# Swap by swap: a nanobody against a pyridoxamine 5'-phosphate oxidase domain protein

The target is a pyridoxamine 5'-phosphate oxidase N-terminal domain-containing protein from Actinomycetes.

Target sequence: MKTFDEGAARAFLAEPHVGVLAVAADGGPPAATPLWYVAEDDGTVWLVTSPTTRKARLLPGSGAATLVVHTVSPRTRFVSVDLELTDRSPATAQESRAIASRYLSGDALEGYLQFAQDHLGEEERFTFTPTRYRFADLTM

Starting nanobody, numbered sequentially along the chain: QVQLQESGGGLVQPGGSLRLSCAASGTTLRLNVNGWYRQAPGKERELVASILPGGPTYYAESVEGRFTISRDNVKNTLYLQMNSLKPEDTAMYYCRDWATKSWGQGTQVTVSS

Here is the predicted structure of the unmutated complex.
Amino acid sequence: MKTFDEGAARAFLAEPHVGVLAVAADGGPPAATPLWYVAEDDGTVWLVTSPTTRKARLLPGSGAATLVVHTVSPRTRFVSVDLELTDRSPATAQESRAIASRYLSGDALEGYLQFAQDHLGEEERFTFTPTRYRFADLTM
Amino acid sequence: QVQLQESGGGLVQPGGSLRLSCAASGTTLRLNVNGWYRQAPGKERELVASILPGGPTYYAESVEGRFTISRDNVKNTLYLQMNSLKPEDTAMYYCRDWATKSWGQGTQVTVSS
Repeated sequence: MKTFDEGAARAFLAEPHVGVLAVAADGGPPAATPLWYVAEDDGTVWLVTSPTTRKARLLPGSGAATLVVHTVSPRTRFVSVDLELTDRSPATAQESRAIASRYLSGDALEGYLQFAQDHLGEEERFTFTPTRYRFADLTM
Repeated sequence: QVQLQESGGGLVQPGGSLRLSCAASGTTLRLNVNGWYRQAPGKERELVASILPGGPTYYAESVEGRFTISRDNVKNTLYLQMNSLKPEDTAMYYCRDWATKSWGQGTQVTVSS
């Protein structure tokens, strides 16, 4: 992956694709789960999740993760970005709305927010700084 | 008009498996949060599993590792695969679509010897 592709990688991450976050585990397969994320203009990546999830339990000890985001249509593209954990804090309602708004609108968004209020309990925001991008735009 | 129709319930022995289906019309499930609730006799409805647009899933602690929610976007149908069933899983199972706040009529699951 060439360094001049970082702009393309960041533009791709800014699109609301579902990502897979991989977090290393002690002596076994990593936690690898699909999730919603936000990529900010300054490169910051963040997500919200319940503190009881496997990824949330592993992140403090690992301090690092890899986010993979991939599409196959209209073209095959992927980004793999290595991430350093830089903050962990309670998620605010405003942050939960912001991440959901990347992926949902209208009744779907309001339905999700009611679901989250009713069932997800207190979530935490995990914030990361990217350390390395790998981007490919492949011809099928 | 939104319609959600559950099927696949029945009587099964402990340790058995069932697959529930929820066929939807009047809403597009892949665009919304959808999920399964259950209600055992004398208890309130409780969330069992849910799936978000794009695939993220959530499970109640009591079923995690045993139940799998999935969605067929072509058929507009939500599924719940239930393995390693226990008598405690006996309940009426309902699907829900959060965007329309709709419920199905339910399908009975009974786990007994």

Every structure and outcome here is a computer prediction, and none has been confirmed by experiment.

## Step 1: V33→Y

The binder's V33, in CDR1, rests against the target's helical residues Y112 and F115. Is tyrosine here predicted to favor binding?

Result: No, it is predicted to be unfavorable, so valine stays.

The variant has no reliable pose, so its contacts are unknown. A tyrosine ring may be too large to fit beside the target's aromatics.

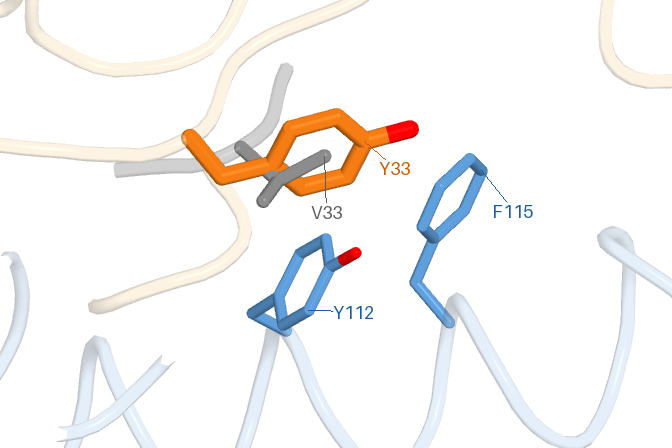
V33→Y beside the target's Y112 and F115, with the old side chain gray, the new one orange and target residues blue. Here and below, any dashes link polar atoms that lie close in one sampled model; only those that persist from model to model count as bonds in the text.

## Step 2: P56→M

In CDR2, the binder's P56 only grazes the target's P34, L35 and W36. Does methionine reduce predicted binding?

Result: No, it increases it, and this becomes the best design so far.

M56 settles against all of them, probably because a long, flexible, nonpolar side chain reaches a surface that proline cannot. The binder's L52 also trades the target's W36 for F115, while L47 loses F115.

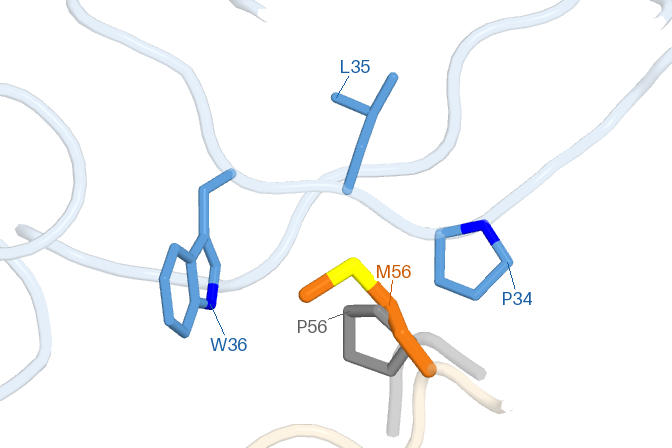
P56→M with the target's P34, L35 and W36.

## Step 3: L31→G and V33→T

The binder's L31 brushes the target's L104 and A108, and V33 leans on Y112 and F115. Are these CDR1 swaps tolerated without loss of predicted affinity?

Result: Yes, and predicted affinity even improves. Both carry forward.

G31 stays peripheral, T33 keeps only the F115 contact, and the binder's L47 regains F115. Threonine is about the size of valine, so it plausibly fits the same space, but neither swap can be credited alone.

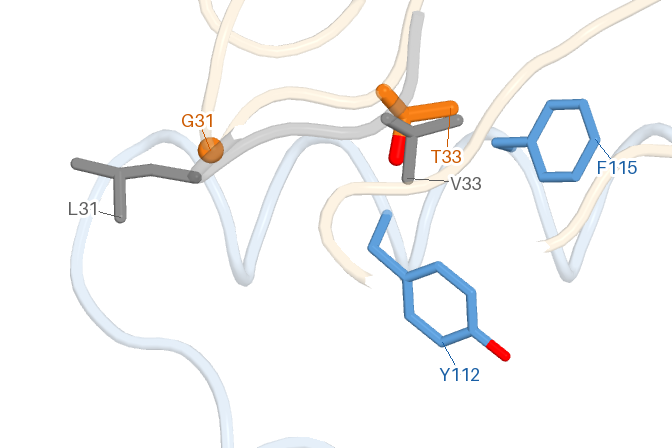
V33→T and L31→G, shown with the target's Y112 and F115.

## Step 4: N32→Y, M56→I and Y58→N

In the current model, the binder's N32 skims the target's A108, M56 lightly touches P34, and Y58 lies against F115 and L120. Is this trio expected to help binding?

Result: No, it is predicted to be strongly unfavorable and is dropped.

No dependable pose emerges. Added bulk at 32, shorter reach at 56 or the lost ring at 58 could each contribute.

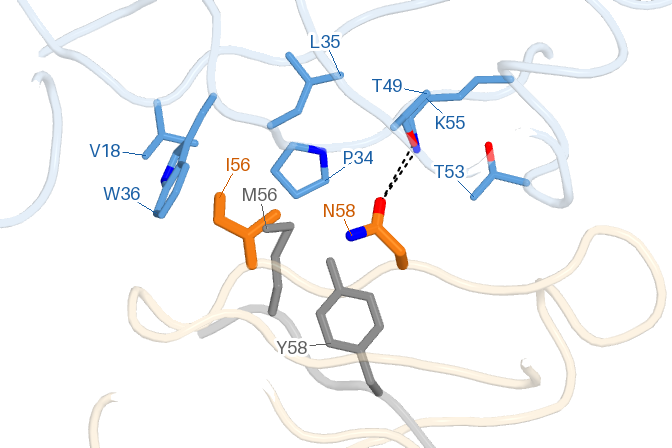
M56→I and Y58→N, shown with the target's V18, P34, L35, W36, T49, T53 and K55.

## Step 5: L52→W and Y58→F

In CDR2, the binder's L52 contacts the target's Y112 and F115, and Y58 contacts F115 and L120. Do these swaps weaken modelled binding?

Result: Yes, sharply, and neither is kept.

The complex cannot be modelled with confidence. Y58→F removes only a hydroxyl, so crowding by tryptophan is the likelier cause, though the pair cannot be separated.

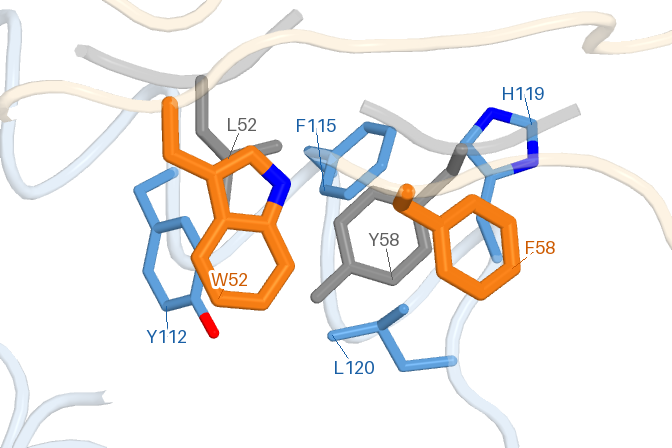
L52→W and Y58→F with the target's Y112, F115, H119 and L120.

## Step 6: A99→M

The binder's A99, in CDR3, sits against the target's helical D107. Can it become methionine without losing predicted affinity?

Result: No, predicted affinity falls, so alanine stays.

M99 reaches A108 as well as D107, but the binder's Y58 loses the target's F115. A long, greasy side chain may suit this acidic spot poorly, or nudge the binder out of position.

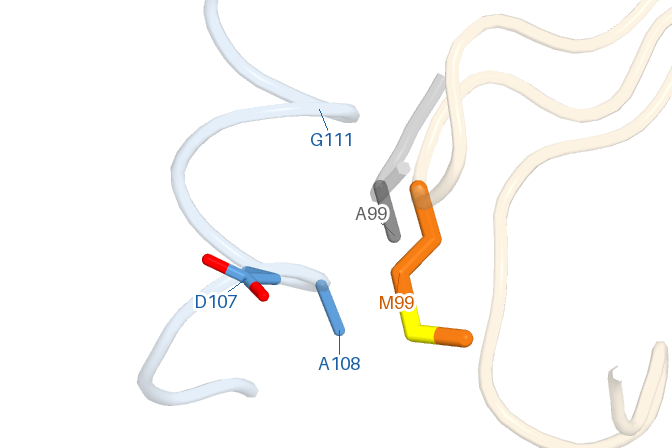
A99→M with the target's D107, A108 and G111.

## Step 7: L52→I

The binder's L52 still lies against the target's Y112 and F115. Is isoleucine a favorable change in the prediction?

Result: Yes, it is predicted to be favorable, giving a new best design so far.

I52 keeps the same partners, and the binder's P53 now nestles against the target's W36. Size and hydrophobicity are unchanged, so branching closer to the backbone probably fits better or steadies the loop.

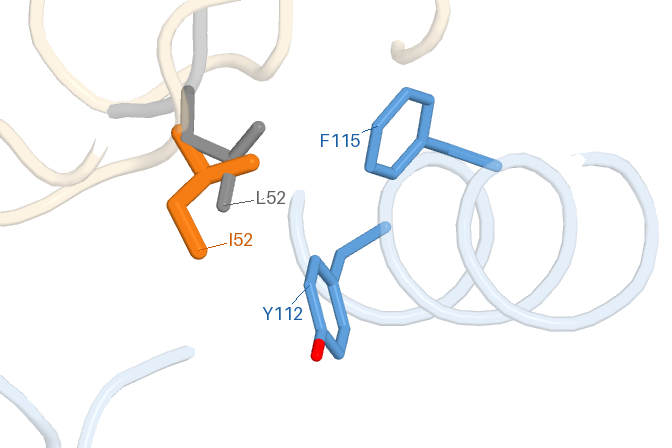
L52→I with the target's Y112 and F115.

## Step 8: G31→M

The binder's G31 makes only glancing contact with the target's L104 and A108. Does methionine reduce computed binding?

Result: No, computed binding holds about level, and glycine is retained.

M31 is just as loosely engaged, while the binder's I52 replaces P53 against the target's W36. Position 31 seems too peripheral for a longer side chain to matter much.

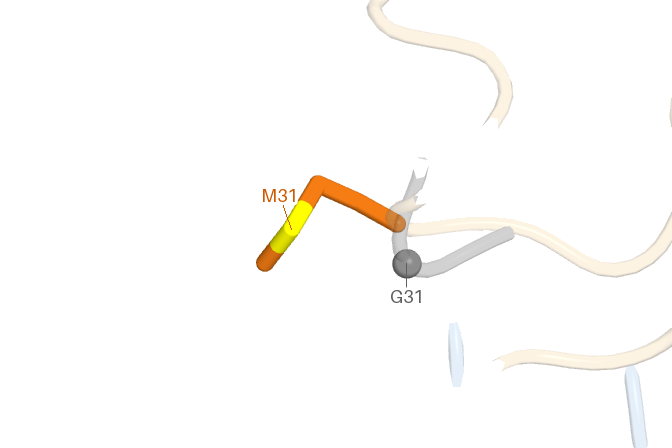
G31→M, with no target residue close enough to draw.

## Step 9: S50→Y

The binder's small S50, in CDR2, touches the target's F115. Is tyrosine tolerated with predicted affinity intact?

Result: No, much predicted affinity is lost, and serine stays.

Y50 still touches F115, but the binder's I52 loses that residue and Y58 loses the target's L120. The ring probably displaces neighbors that were already well placed.

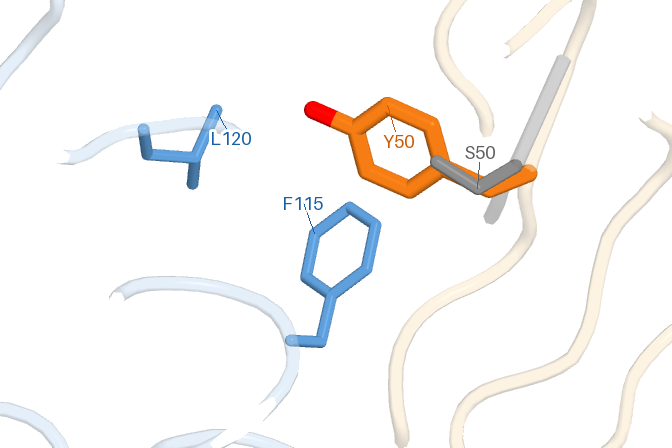
S50→Y with the target's F115 and L120.

## Step 10: I52→Q

The binder's I52 is tucked against the target's Y112 and F115. Would glutamine be expected to favor binding?

Result: No, it is predicted to be highly unfavorable and is discarded.

There is no trustworthy pose to inspect. Burying a polar amide among aromatic rings likely costs hydrogen bonds to water and returns little.

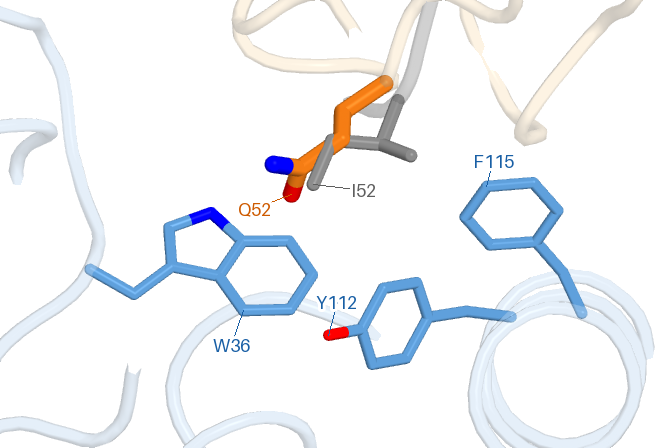
I52→Q laid onto the earlier design's pose, with the target's W36, Y112 and F115.

## Step 11: T33→F

The binder's T33 rests on the target's F115. Does phenylalanine lower predicted binding?

Result: Yes, by a wide margin, so threonine remains.

F33 touches Y112 and F115, but the binder's S50 and I52 both lose F115, even as I52 gains the target's W36. Together with V33→Y, this suggests that a ring at 33 crowds the site.

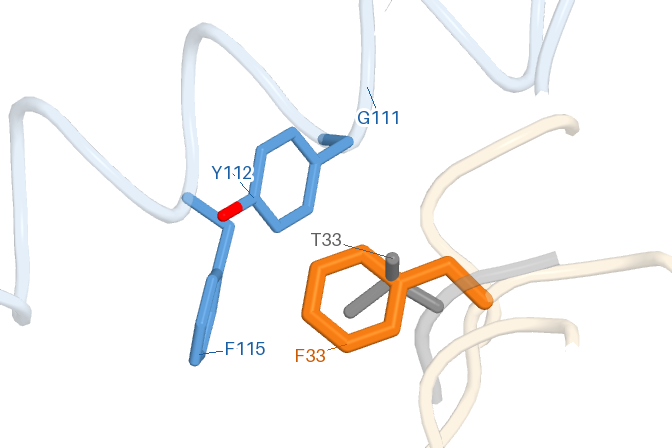
T33→F with the target's G111, Y112 and F115.

## Step 12: G31→D, N34→T and G55→P

In CDR1, the binder's G31 grazes the target's L104 and A108, and N34 has no consistent partner. In CDR2, G55 skims the target's P34. Does predicted affinity survive these swaps?

Result: Yes, and it even rises. All three join the best design so far.

The swapped residues gain no contacts. Packing is lost between the binder's Y37, M56 and Y58 and the target's H119, L35 and L120, respectively. Contacts therefore do not explain the gain, though proline might stiffen CDR2 in a useful shape.

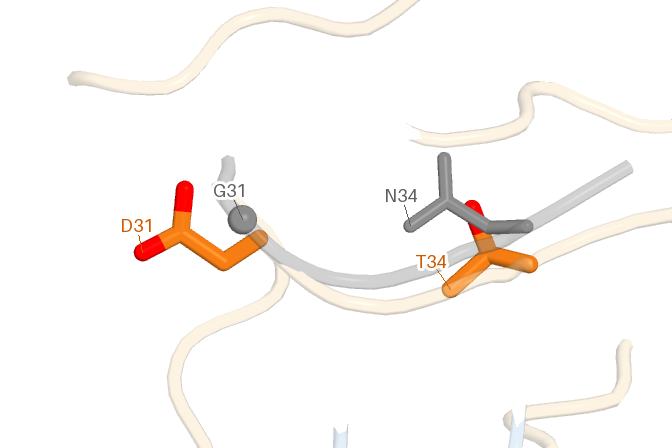
G31→D and N34→T, with no target residue near enough to show.

## Step 13: D31→L, N32→L and P53→S

The binder's D31 brushes the target's L104 and A108, N32 brushes A108, and P53 sits against W36 and L104. Is this combination favorable for modelled binding?

Result: No, it is predicted to be unfavorable and is set aside.

L31 stays marginal, L32 presses on A108, and S53 keeps W36 but loses L104. The binder's Y37, I52 and M56 gain the target's H119, W36 and P34, respectively. Losing nonpolar cover over L104 may outweigh these gains, but that swap is not tested alone.

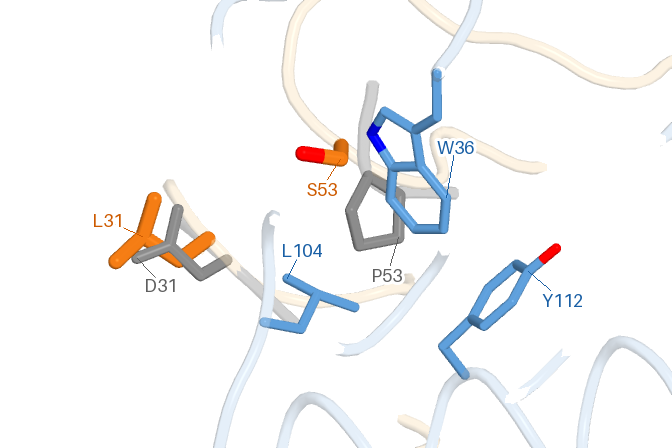
P53→S and D31→L, shown with the target's W36, L104 and Y112.

## Step 14: G54→F, P55→V and A99→Y

The binder's G54 lightly touches the target's V18, P34 and W36, P55 grazes P34, and A99 meets D107. Do these larger side chains reduce predicted binding?

Result: Yes, greatly, and none is kept.

F54 reaches the target's V18 and Y103, V55 contacts P34, and Y99 spans D107 and A108. The binder's I52 and M56 also gain W36 and L35, respectively. More contact does not explain the drop, though bulk at 99 is a suspect, given A99→M.

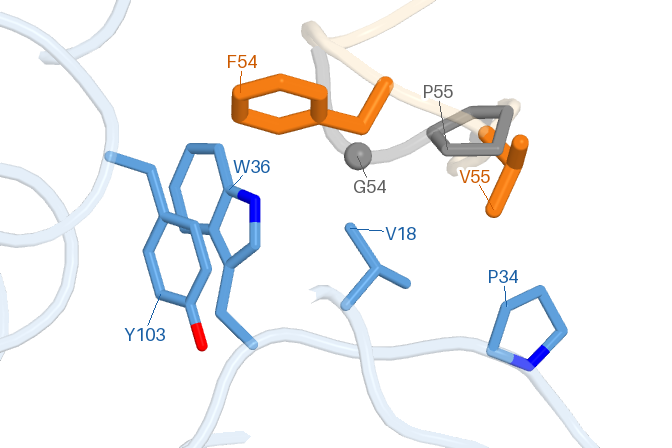
G54→F and P55→V with the target's V18, P34, W36 and Y103.

## Step 15: G54→V and A99→K

Again, the binder's G54 skims the target's V18, P34 and W36, and A99 touches D107. Is this pair tolerated without loss of computed affinity?

Result: No, computed affinity drops, and the best design so far stands.

V54 fits against the target's V18, W36 and Y103, and the binder's Y37 regains packing with H119. K99 lies along D107 and A108, but no salt bridge appears despite the opposite charges. A long residue at 99 may again be the problem, although valine could share the blame.

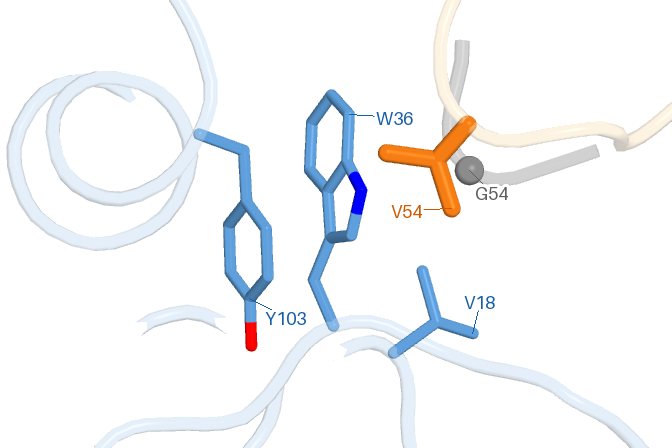
G54→V with the target's V18, W36 and Y103.

## Step 16: P53→M, G54→I and Y58→G

The binder's P53 contacts the target's W36 and L104, G54 grazes V18, P34 and W36, and Y58 rests on F115. Are these CDR2 swaps predicted to favor binding?

Result: Yes, they are predicted to be favorable, and all carry forward.

M53 spreads across the target's V18, W36, Y103 and L104, while I54 only brushes V18 and G58 has no lasting contact. The binder's Y37, I52 and M56 gain packing with H119, W36 and V18, respectively. Methionine filling a hydrophobic patch is a plausible explanation, but the credit belongs to the set.

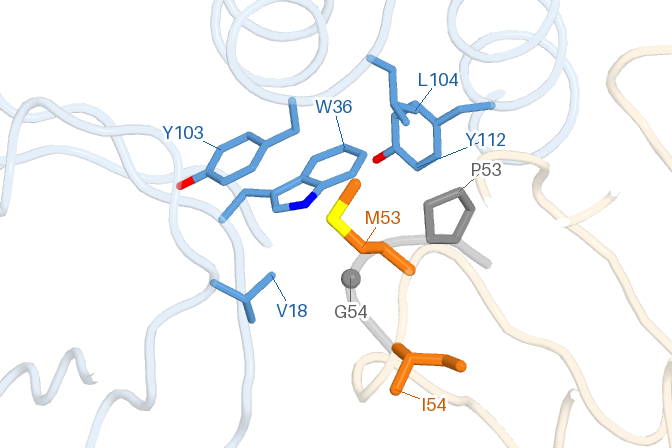
P53→M and G54→I with the target's V18, W36, Y103, L104 and Y112.

## The overall best design

Step 16 gives the best design, with a confidently modelled interface and far better predicted binding than the start. It carries L31→D, V33→T, N34→T, L52→I, P53→M, G54→I, G55→P, P56→M and Y58→G.

Final sequence: QVQLQESGGGLVQPGGSLRLSCAASGTTLRDNTTGWYRQAPGKERELVASIIMIPMTGYAESVEGRFTISRDNVKNTLYLQMNSLKPEDTAMYYCRDWATKSWGQGTQVTVSS

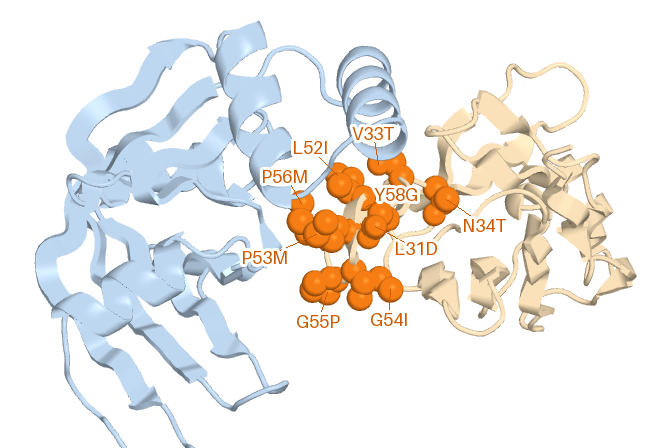
The final complex, with the target pale blue, the binder pale orange and side chains that differ from the start as orange spheres.

## What this target wants

The predictions favor a snug fit around the target's F115, which meets the binder's T33, L47, S50, I52 and W98. Positions 33 and 50 do best small, and 52 suits a branched, nonpolar residue, with isoleucine ahead of leucine. The binder's framework Y37 hydrogen-bonds to the target's H119, and W98 also covers G111 and Q114, though neither was varied.

On the target's hydrophobic patch of V18, P34, L35, W36, Y103 and L104, the predictions favor flexible, nonpolar reach from CDR2. Methionine helps on its own at binder position 56, and as part of a set at 53. Position 31 appears permissive, and the ring at 58 can be given up, at least alongside M53 and I54.

The predictions argue against aromatic rings at binder positions 33 and 50, and against glutamine, and probably tryptophan, at 52. Opposite the target's D107, they favor keeping A99 small: every variant with a larger residue there adds contact yet is predicted to bind less well.